# Nanobody variants against a Pseudomonadota transcriptional regulator

The target was a transcriptional regulator from Pseudomonadota.

Target sequence: MNSNIRGACLQPAGPHFQRPSGDEVREVLHLAGFTAGQASRAVGLGAQGDRTVRRWISEESAIPYACWALLCEFAGLGCIWKSD

Starting nanobody (VHH), numbered sequentially along the chain: EVQLVESGGGVVQPGRSLRLSCAASGFAIRSRVMHWVRQAPGKGLEWIGNINYYGTTNYNPSLKSLVTISRDDSTNTLYLQMNSLRAEDTAIYYCARIGYRPYGGDTVLASFAYWGKGTLVTVSS

The two are predicted to dock like this:
Amino acid sequence: MNSNIRGACLQPAGPHFQRPSGDEVREVLHLAGFTAGQASRAVGLGAQGDRTVRRWISEESAIPYACWALLCEFAGLGCIWKSD
Amino acid sequence: EVQLVESGGGVVQPGRSLRLSCAASGFAIRSRVMHWVRQAPGKGLEWIGNINYYGTTNYNPSLKSLVTISRDDSTNTLYLQMNSLRAEDTAIYYCARIGYRPYGGDTVLASFAYWGKGTLVTVSS
Repeated sequence: MNSNIRGACLQPAGPHFQRPSGDEVREVLHLAGFTAGQASRAVGLGAQGDRTVRRWISEESAIPYACWALLCEFAGLGCIWKSD
Repeated sequence: EVQLVESGGGVVQPGRSLRLSCAASGFAIRSRVMHWVRQAPGKGLEWIGNINYYGTTNYNPSLKSLVTISRDDSTNTLYLQMNSLRAEDTAIYYCARIGYRPYGGDTVLASFAYWGKGTLVTVSS
């Protein structure tokens, strides 16, 4: 199993962090075994949250860091906010 | 320490069913996506399926009608139910948890970083 997630997306918030691409968001959902709806619930979005997740994947909206970090934890990539 | 111990393998006749178990320790199996994979003699690893945090399962399409993955969070145990077993299902079966490590430059490589020693299933008439 190979993933195409850049290490720059797996950094604490700050100058070394690069926002994930839509494809990287999709890959993290796949690694976590989530549908868009499940990802939405996992990060605490309300009604229509599955549409918000799909907009992150299409890059119509930028994924907030906290949501990305939680999805990474669910996917088993670790706590990216703590990787000093 | 993360530990995964598979059991329930053995010799079975074609057409029979078998349930494999995977006892996990060192983490709560609900907290991670858990996978079943197998390796037939002389072949590479074949992914069977997984179960996510919410209990939703995903399966290899070629195996979907033959297998069911479940877990019991109270006993921290993962299960693989296999039905209508065939000779080609002879393999070592592993439960696994994905880990990730950097792979050259800026990319991350997913691998089964935590898995047990496996349990052998032999389907033989």

All structures and outcomes were computed predictions, and none was confirmed by experiment.

## The CDR2 loop

The first candidate carried Y54H in CDR2. The starting design, serving as the current lead, could not be placed reliably on the target, so the partners of its Tyr54 were unknown. The candidate underperformed in silico. Its placement was also uncertain, leaving no contacts to explain the cost of a smaller, more polar ring.

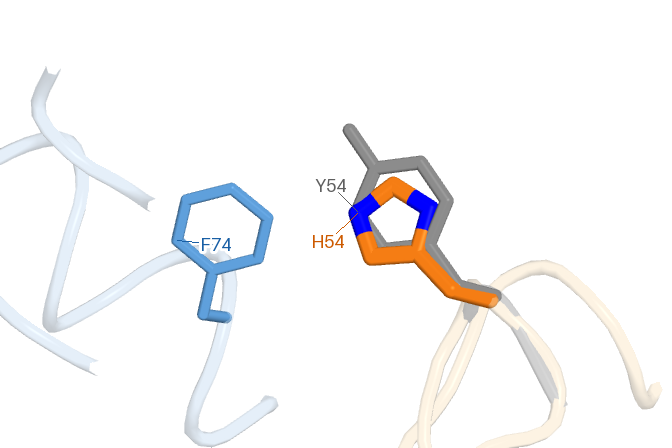
Y54H near target Phe74, with the old binder laid onto the new pose, the old side chain in gray, the new one in orange and the target in blue. Throughout, dashed lines are the polar contacts of just the one model drawn; only those that persist from model to model count as bonds in the text.

Y54E replaced the same tyrosine with an acidic side chain. Predicted binding was weaker. No dependable binding mode emerged, although the two results together suggested that this position disfavored added polarity.

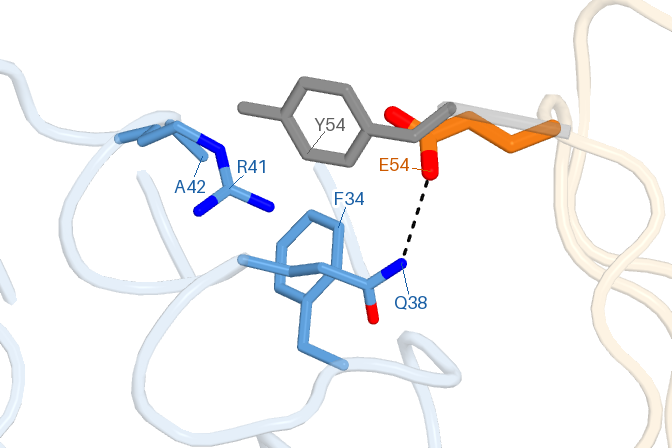
Y54E with target Phe34, Gln38, Arg41 and Ala42.

N52I and Y53M put hydrophobic, non-aromatic side chains at two adjacent CDR2 positions whose partners were likewise undefined. The pair underperformed the current lead in silico. The model remained unsettled, and the effects of the two edits could not be separated.

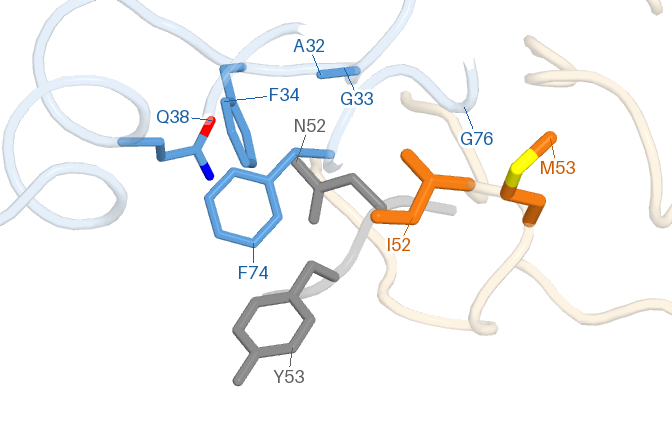
N52I and Y53M near target Gly33, Phe34, Gln38 and Phe74.

Y53A alone cut the binder's Tyr53 back to a methyl group. This gave weaker predicted binding. The ring may have supplied useful packing surface, but there were no trustworthy contacts to show it, and the starting design remained the current lead.

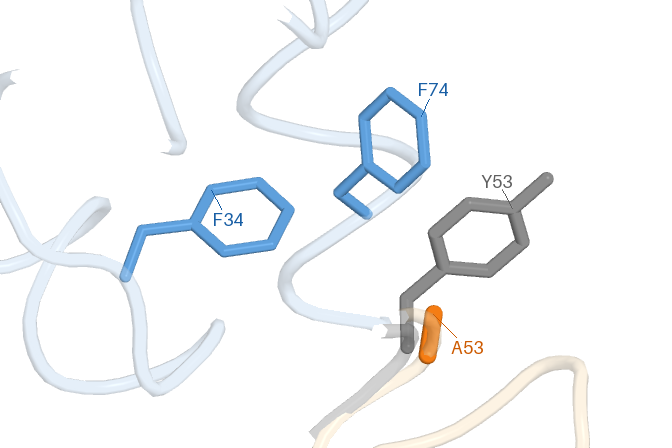
Y53A beside target Phe34 and Phe74.

## CDR3 and its neighboring loops

I98K introduced a long, positively charged side chain at the base of CDR3, replacing an isoleucine with no assignable contacts. The candidate outperformed the starting design in silico and became the current lead. The nanobody now had a well-defined position on the target, yet its Lys98 only grazed target Met1 and Leu31. Such light contact did not explain the gain, which may have come from charge or loop shape.

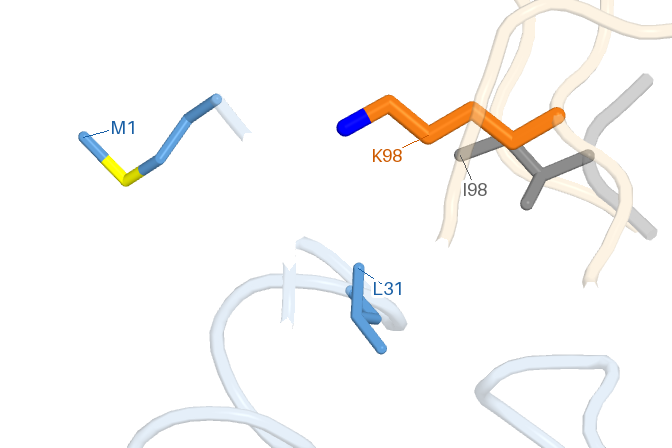
I98K with target Met1 and Leu31.

The next candidate combined R32E in CDR1 with V108L in CDR3. Binder Arg32 had formed a salt bridge with target Glu73 and rested against Gly76, while binder Val108 had shared a backbone hydrogen bond with target Ile5 and touched Leu10. Predicted binding was much weaker, and the complex was no longer well defined. Placing a negative charge opposite target Glu73 was a plausible cause, although the larger leucine could have contributed.

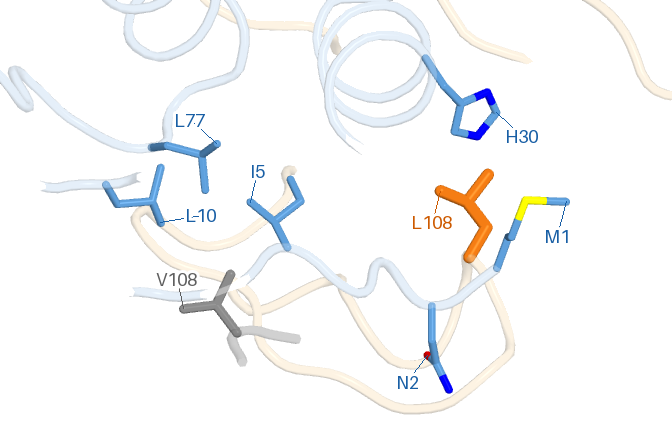
V108L near target Ile5, Leu10 and Leu77, with the variant laid onto the earlier design's pose.

Y54F in CDR2 was paired with L109V in CDR3. Binder Tyr54 had lain against target Phe34, Gln38 and Arg41 and hydrogen-bonded to the backbone of Ala42, and binder Leu109 had contacted target Asn2. Predicted binding was stronger, so both edits joined I98K in the current lead. Phe54 gave up the hydrogen bond but packed against all four of the tyrosine's partners, whereas Val109 only brushed target Ser3. This largely helical patch may have suited a nonpolar ring, but neither edit was tested alone.

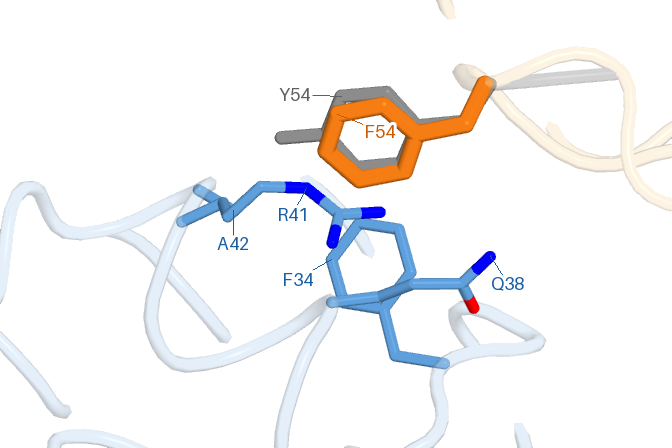
Y54F against target Phe34, Gln38, Arg41 and Ala42.

## The CDR3 backbone pairing and the charged positions

D106S removed a negative charge from a CDR3 residue whose backbone was hydrogen-bonded to that of target Gly7. The candidate underperformed in silico. Ser106 kept the same bond, so the contacts did not account for the difference. The aspartate may have helped through longer-range electrostatics or by shaping the loop.

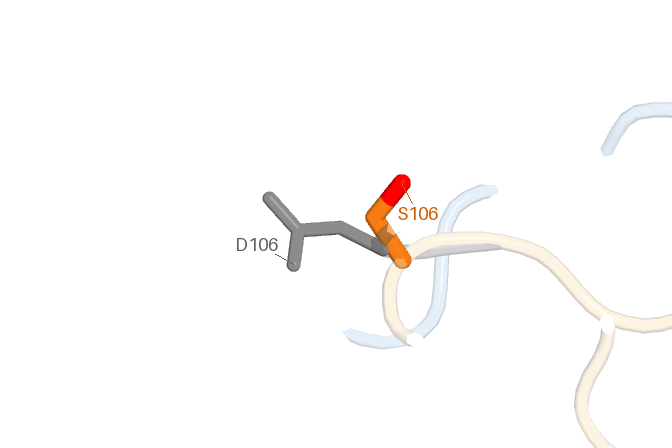
D106S, with no target residue close enough to be drawn.

R32K kept the positive charge in CDR1, where the arginine had made both a salt bridge with target Glu73 and a hydrogen bond to its backbone, while also touching Gly76. Binding was predicted to be weaker. Lys32 retained only the salt bridge. Charge alone therefore seemed insufficient: arginine's flat guanidinium group can donate hydrogen bonds in several directions and offers a packing surface that lysine's amine lacks.

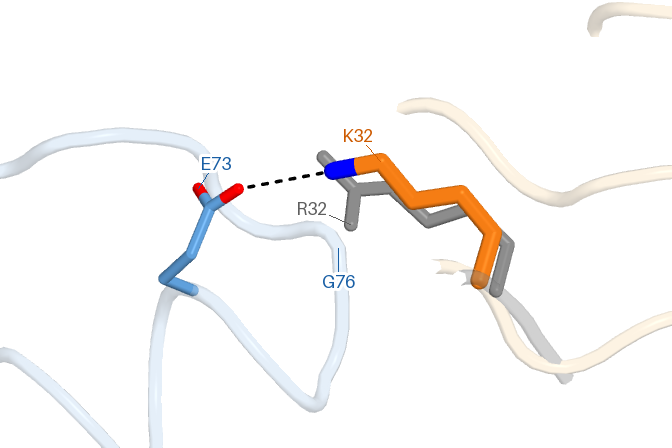
R32K beside target Glu73 and Gly76.

T107Y and V108L enlarged two CDR3 residues lying along the target's N-terminal segment. Thr107 had hydrogen-bonded to target Asn4 and contacted Asn4, Ile5 and Arg6, and Val108 had paired its backbone with target Ile5 while touching Ile5 and Leu10. This candidate underperformed the current lead in silico. Tyr107 kept the packing but lost the hydrogen bond, and Leu108 kept the backbone bond and the Leu10 contact but no longer packed against target Ile5. Compact, beta-branched residues favor an extended backbone and may have fitted this stretch better, though the loss could not be assigned to either edit.

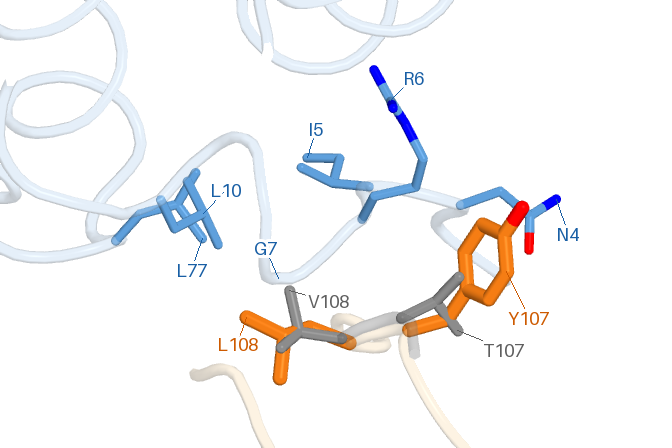
T107Y and V108L along target Asn4, Ile5, Arg6, Gly7 and Leu10.

K98D reversed the charge of binder Lys98, which in the current lead rested against target Met1. Predicted binding was far weaker, and the nanobody had no reliable placement. As lysine had also done better than isoleucine, a positive charge appeared useful here, even without a visible salt bridge to the target.

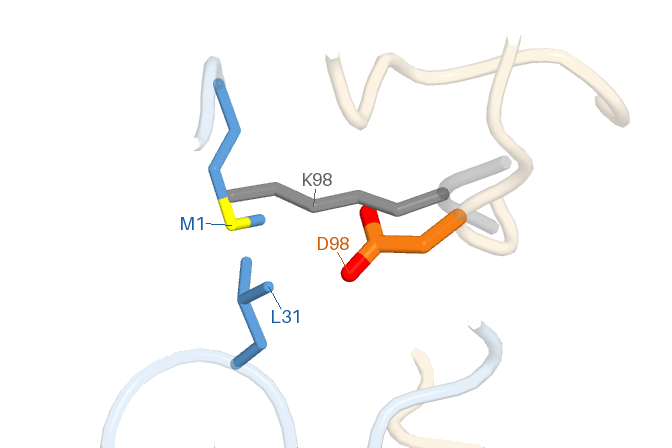
K98D with target Met1 and Leu31.

## The surface around target Gly33 and Phe74

V33G removed the side chain of a CDR1 valine that had sat against target Ala32. The candidate underperformed by a wide margin in silico and yielded no dependable contacts. Glycine probably both sacrificed a small hydrophobic contact and loosened the loop next to binder Arg32.

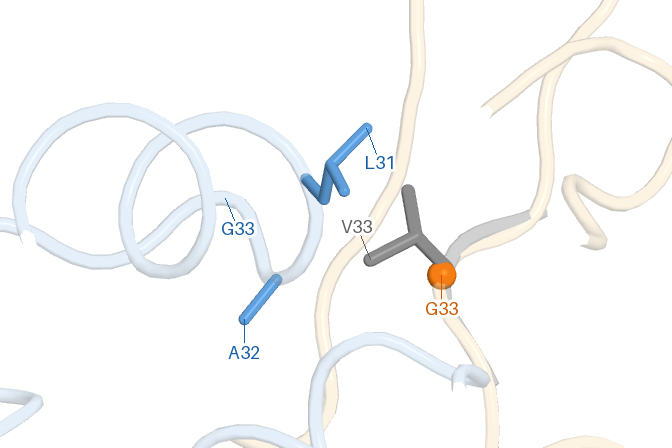
V33G near target Leu31, Ala32 and Gly33.

N52P in CDR2 came together with Y100K in CDR3. Binder Asn52 had fitted against target Gly33, with hydrogen bonds to that residue's backbone and to Gln38, and binder Tyr100 had leaned on target Leu77. The result was much weaker predicted binding, with no settled arrangement of the two proteins. Proline cannot reproduce an amide's hydrogen bonds and lysine lacks an aromatic face, so either edit could have been responsible.

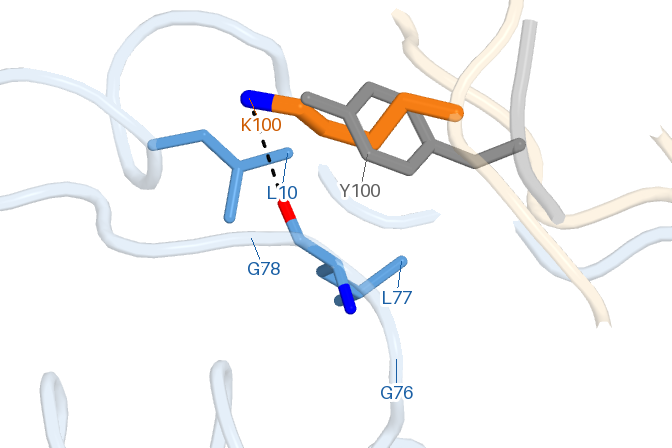
Y100K near target Leu10, Gly76, Leu77 and Gly78.

R32F and Y53H altered the CDR1 arginine that engaged target Glu73 and Gly76, and the CDR2 tyrosine that lay against target Phe34 and Phe74. In silico, the candidate underperformed severely, and its interface could not be resolved. Phenylalanine cannot form a salt bridge, and histidine is a smaller, more polar partner for two aromatic rings. Either or both may have mattered.

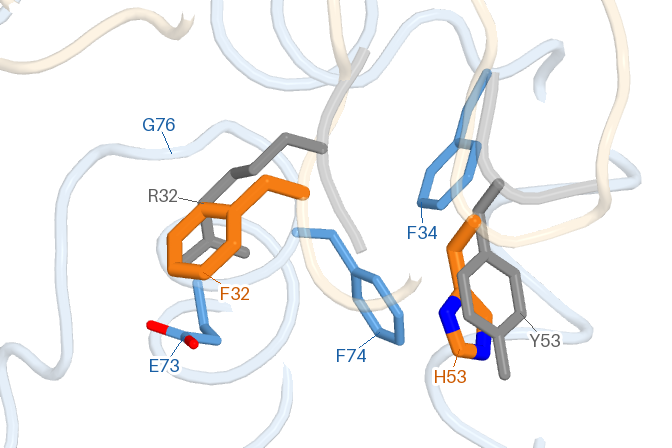
R32F and Y53H with target Phe34, Glu73, Phe74 and Gly76.

H35V in CDR1 was combined with V109T in CDR3. Binder His35 had made no consistent contact with the target, and binder Val109 had only skimmed target Ser3. Predicted binding was far weaker, and the binding mode became uncertain. The earlier contacts offered no explanation. One possibility was that one or both residues supported the nanobody's own loop structure.

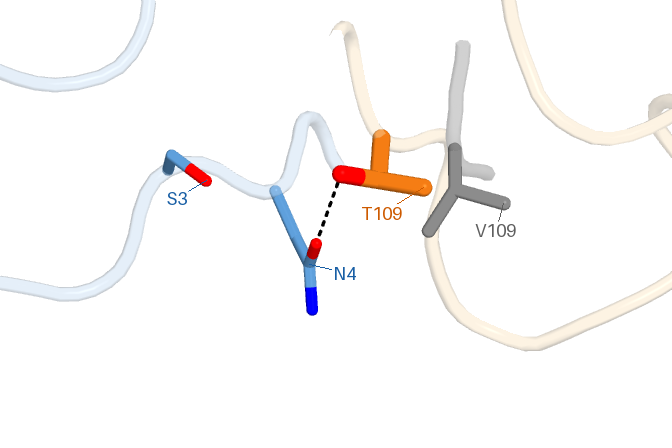
V109T beside target Ser3 and Asn4.

N52Q added one methylene to the binder asparagine that hydrogen-bonded to target Gln38 and the backbone of Gly33. The candidate greatly underperformed in silico and could not be positioned with confidence. Because the amide group was preserved, the result suggested a tight site whose hydrogen bonds depended on side-chain length.

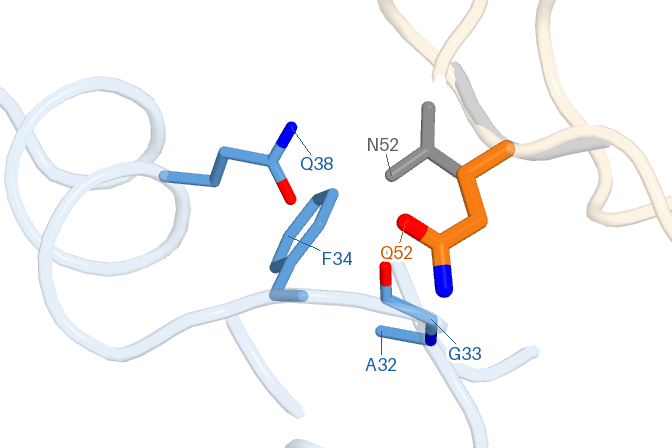
N52Q near target Ala32, Gly33, Phe34 and Gln38, with the variant laid onto the earlier design's pose.

## The target's N-terminal segment and helical surfaces

Y103G removed a CDR3 ring that had no persistent partner on the target. Predicted binding was much stronger, and the candidate became the current lead. The backbone of Gly103 formed a hydrogen bond with target Asn4, while binder Val108 lost its contact with target Leu10. Glycine can adopt backbone angles that other residues disfavor, which probably let the loop settle against the target's N-terminal segment.

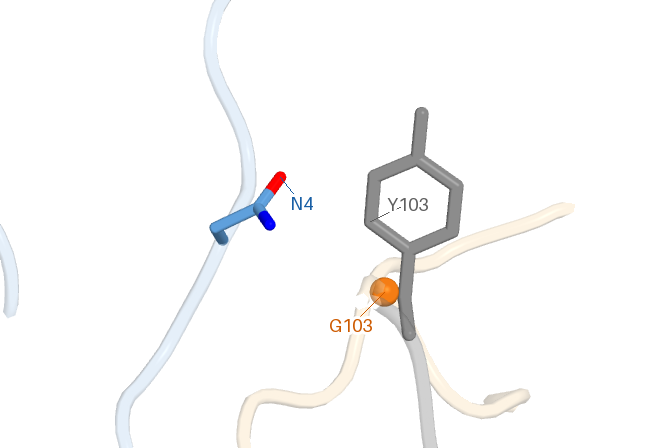
Y103G beside target Asn4.

K98M substituted an uncharged side chain of similar length for binder Lys98, which now made only glancing contact with target Leu31. The candidate underperformed the current lead in silico. Met98 had no lasting target contact, and CDR3 contacts changed elsewhere: binder Val108 gained packing against target Ile5 and Leu10, but binder Gly103 and Thr107 both lost their hydrogen bonds to target Asn4. Together with the isoleucine and aspartate results, this suggested that lysine acted indirectly, perhaps by influencing how CDR3 sat.

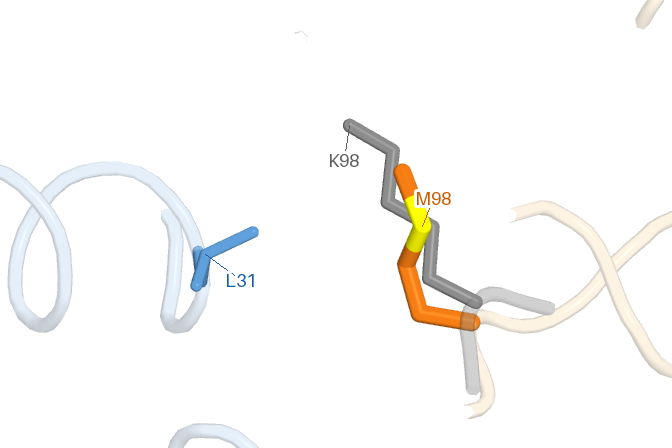
K98M near target Leu31.

F54Q put a flexible amide in place of the CDR2 ring that covered target Phe34, Gln38, Arg41 and Ala42. Binding was predicted to be far weaker, and no reliable complex was obtained. Histidine and glutamate had also fared worse than tyrosine here, so the patch appeared to prefer a large, mostly nonpolar ring.

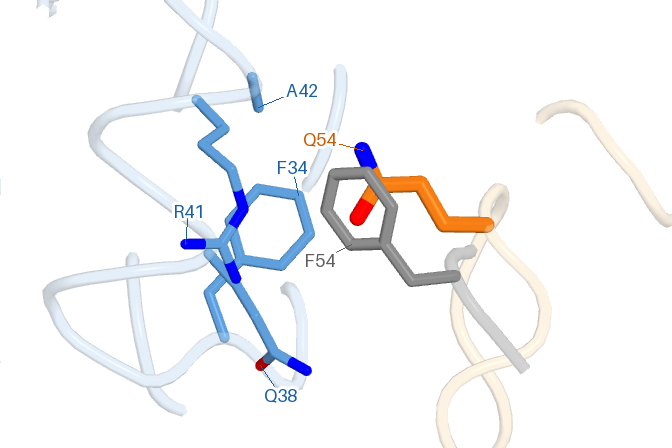
F54Q with target Phe34, Gln38, Arg41 and Ala42.

## The complete interface

The best design overall carried Y54F, I98K, Y103G and L109V. It far outperformed the starting design in silico and had a confidently modelled interface.

Final sequence: EVQLVESGGGVVQPGRSLRLSCAASGFAIRSRVMHWVRQAPGKGLEWIGNINYFGTTNYNPSLKSLVTISRDDSTNTLYLQMNSLRAEDTAIYYCARKGYRPGGGDTVVASFAYWGKGTLVTVSS

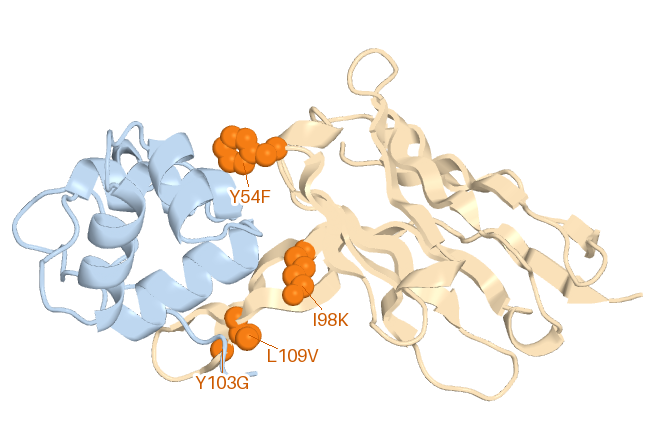
The whole final complex, with the target in pale blue, the binder in pale orange and the side chains that differ from the start as orange spheres.

In CDR2, the predictions favored large aromatic side chains next to a short amide. Binder Tyr53 met target Phe34 and Phe74, and binder Phe54 covered target Phe34, Gln38, Arg41 and Ala42. Binder Asn52 hydrogen-bonded to the backbone of target Gly33 and, along with binder Thr56, to target Gln38. In CDR1, they favored arginine at position 32 to engage both the side chain and backbone of target Glu73, and a small hydrophobic residue, Val33, against target Ala32.

In CDR3, the favored arrangement followed the target's N-terminal segment. Binder Asp106 and Val108 paired their backbones with target Gly7 and Ile5, respectively, and the small binder residues Gly103 and Thr107 hydrogen-bonded to target Asn4. Lysine was preferred at position 98 despite little direct contact. Binder Tyr100 lay against target Leu31, Ala75, Gly76 and Leu77 and bonded to the Ala75 backbone, and binder Ala110 touched target Leu31, although neither contribution was isolated.

The predictions argued against polar replacements for the ring at binder position 54, a longer amide at 52, truncation at 33 or 53, lysine at 32, serine at 106, a bulky ring at 103 and loss of the positive charge at 98. Paired edits gave less specific warnings against enlarging residues 107 and 108 and against changing His35 together with Val109.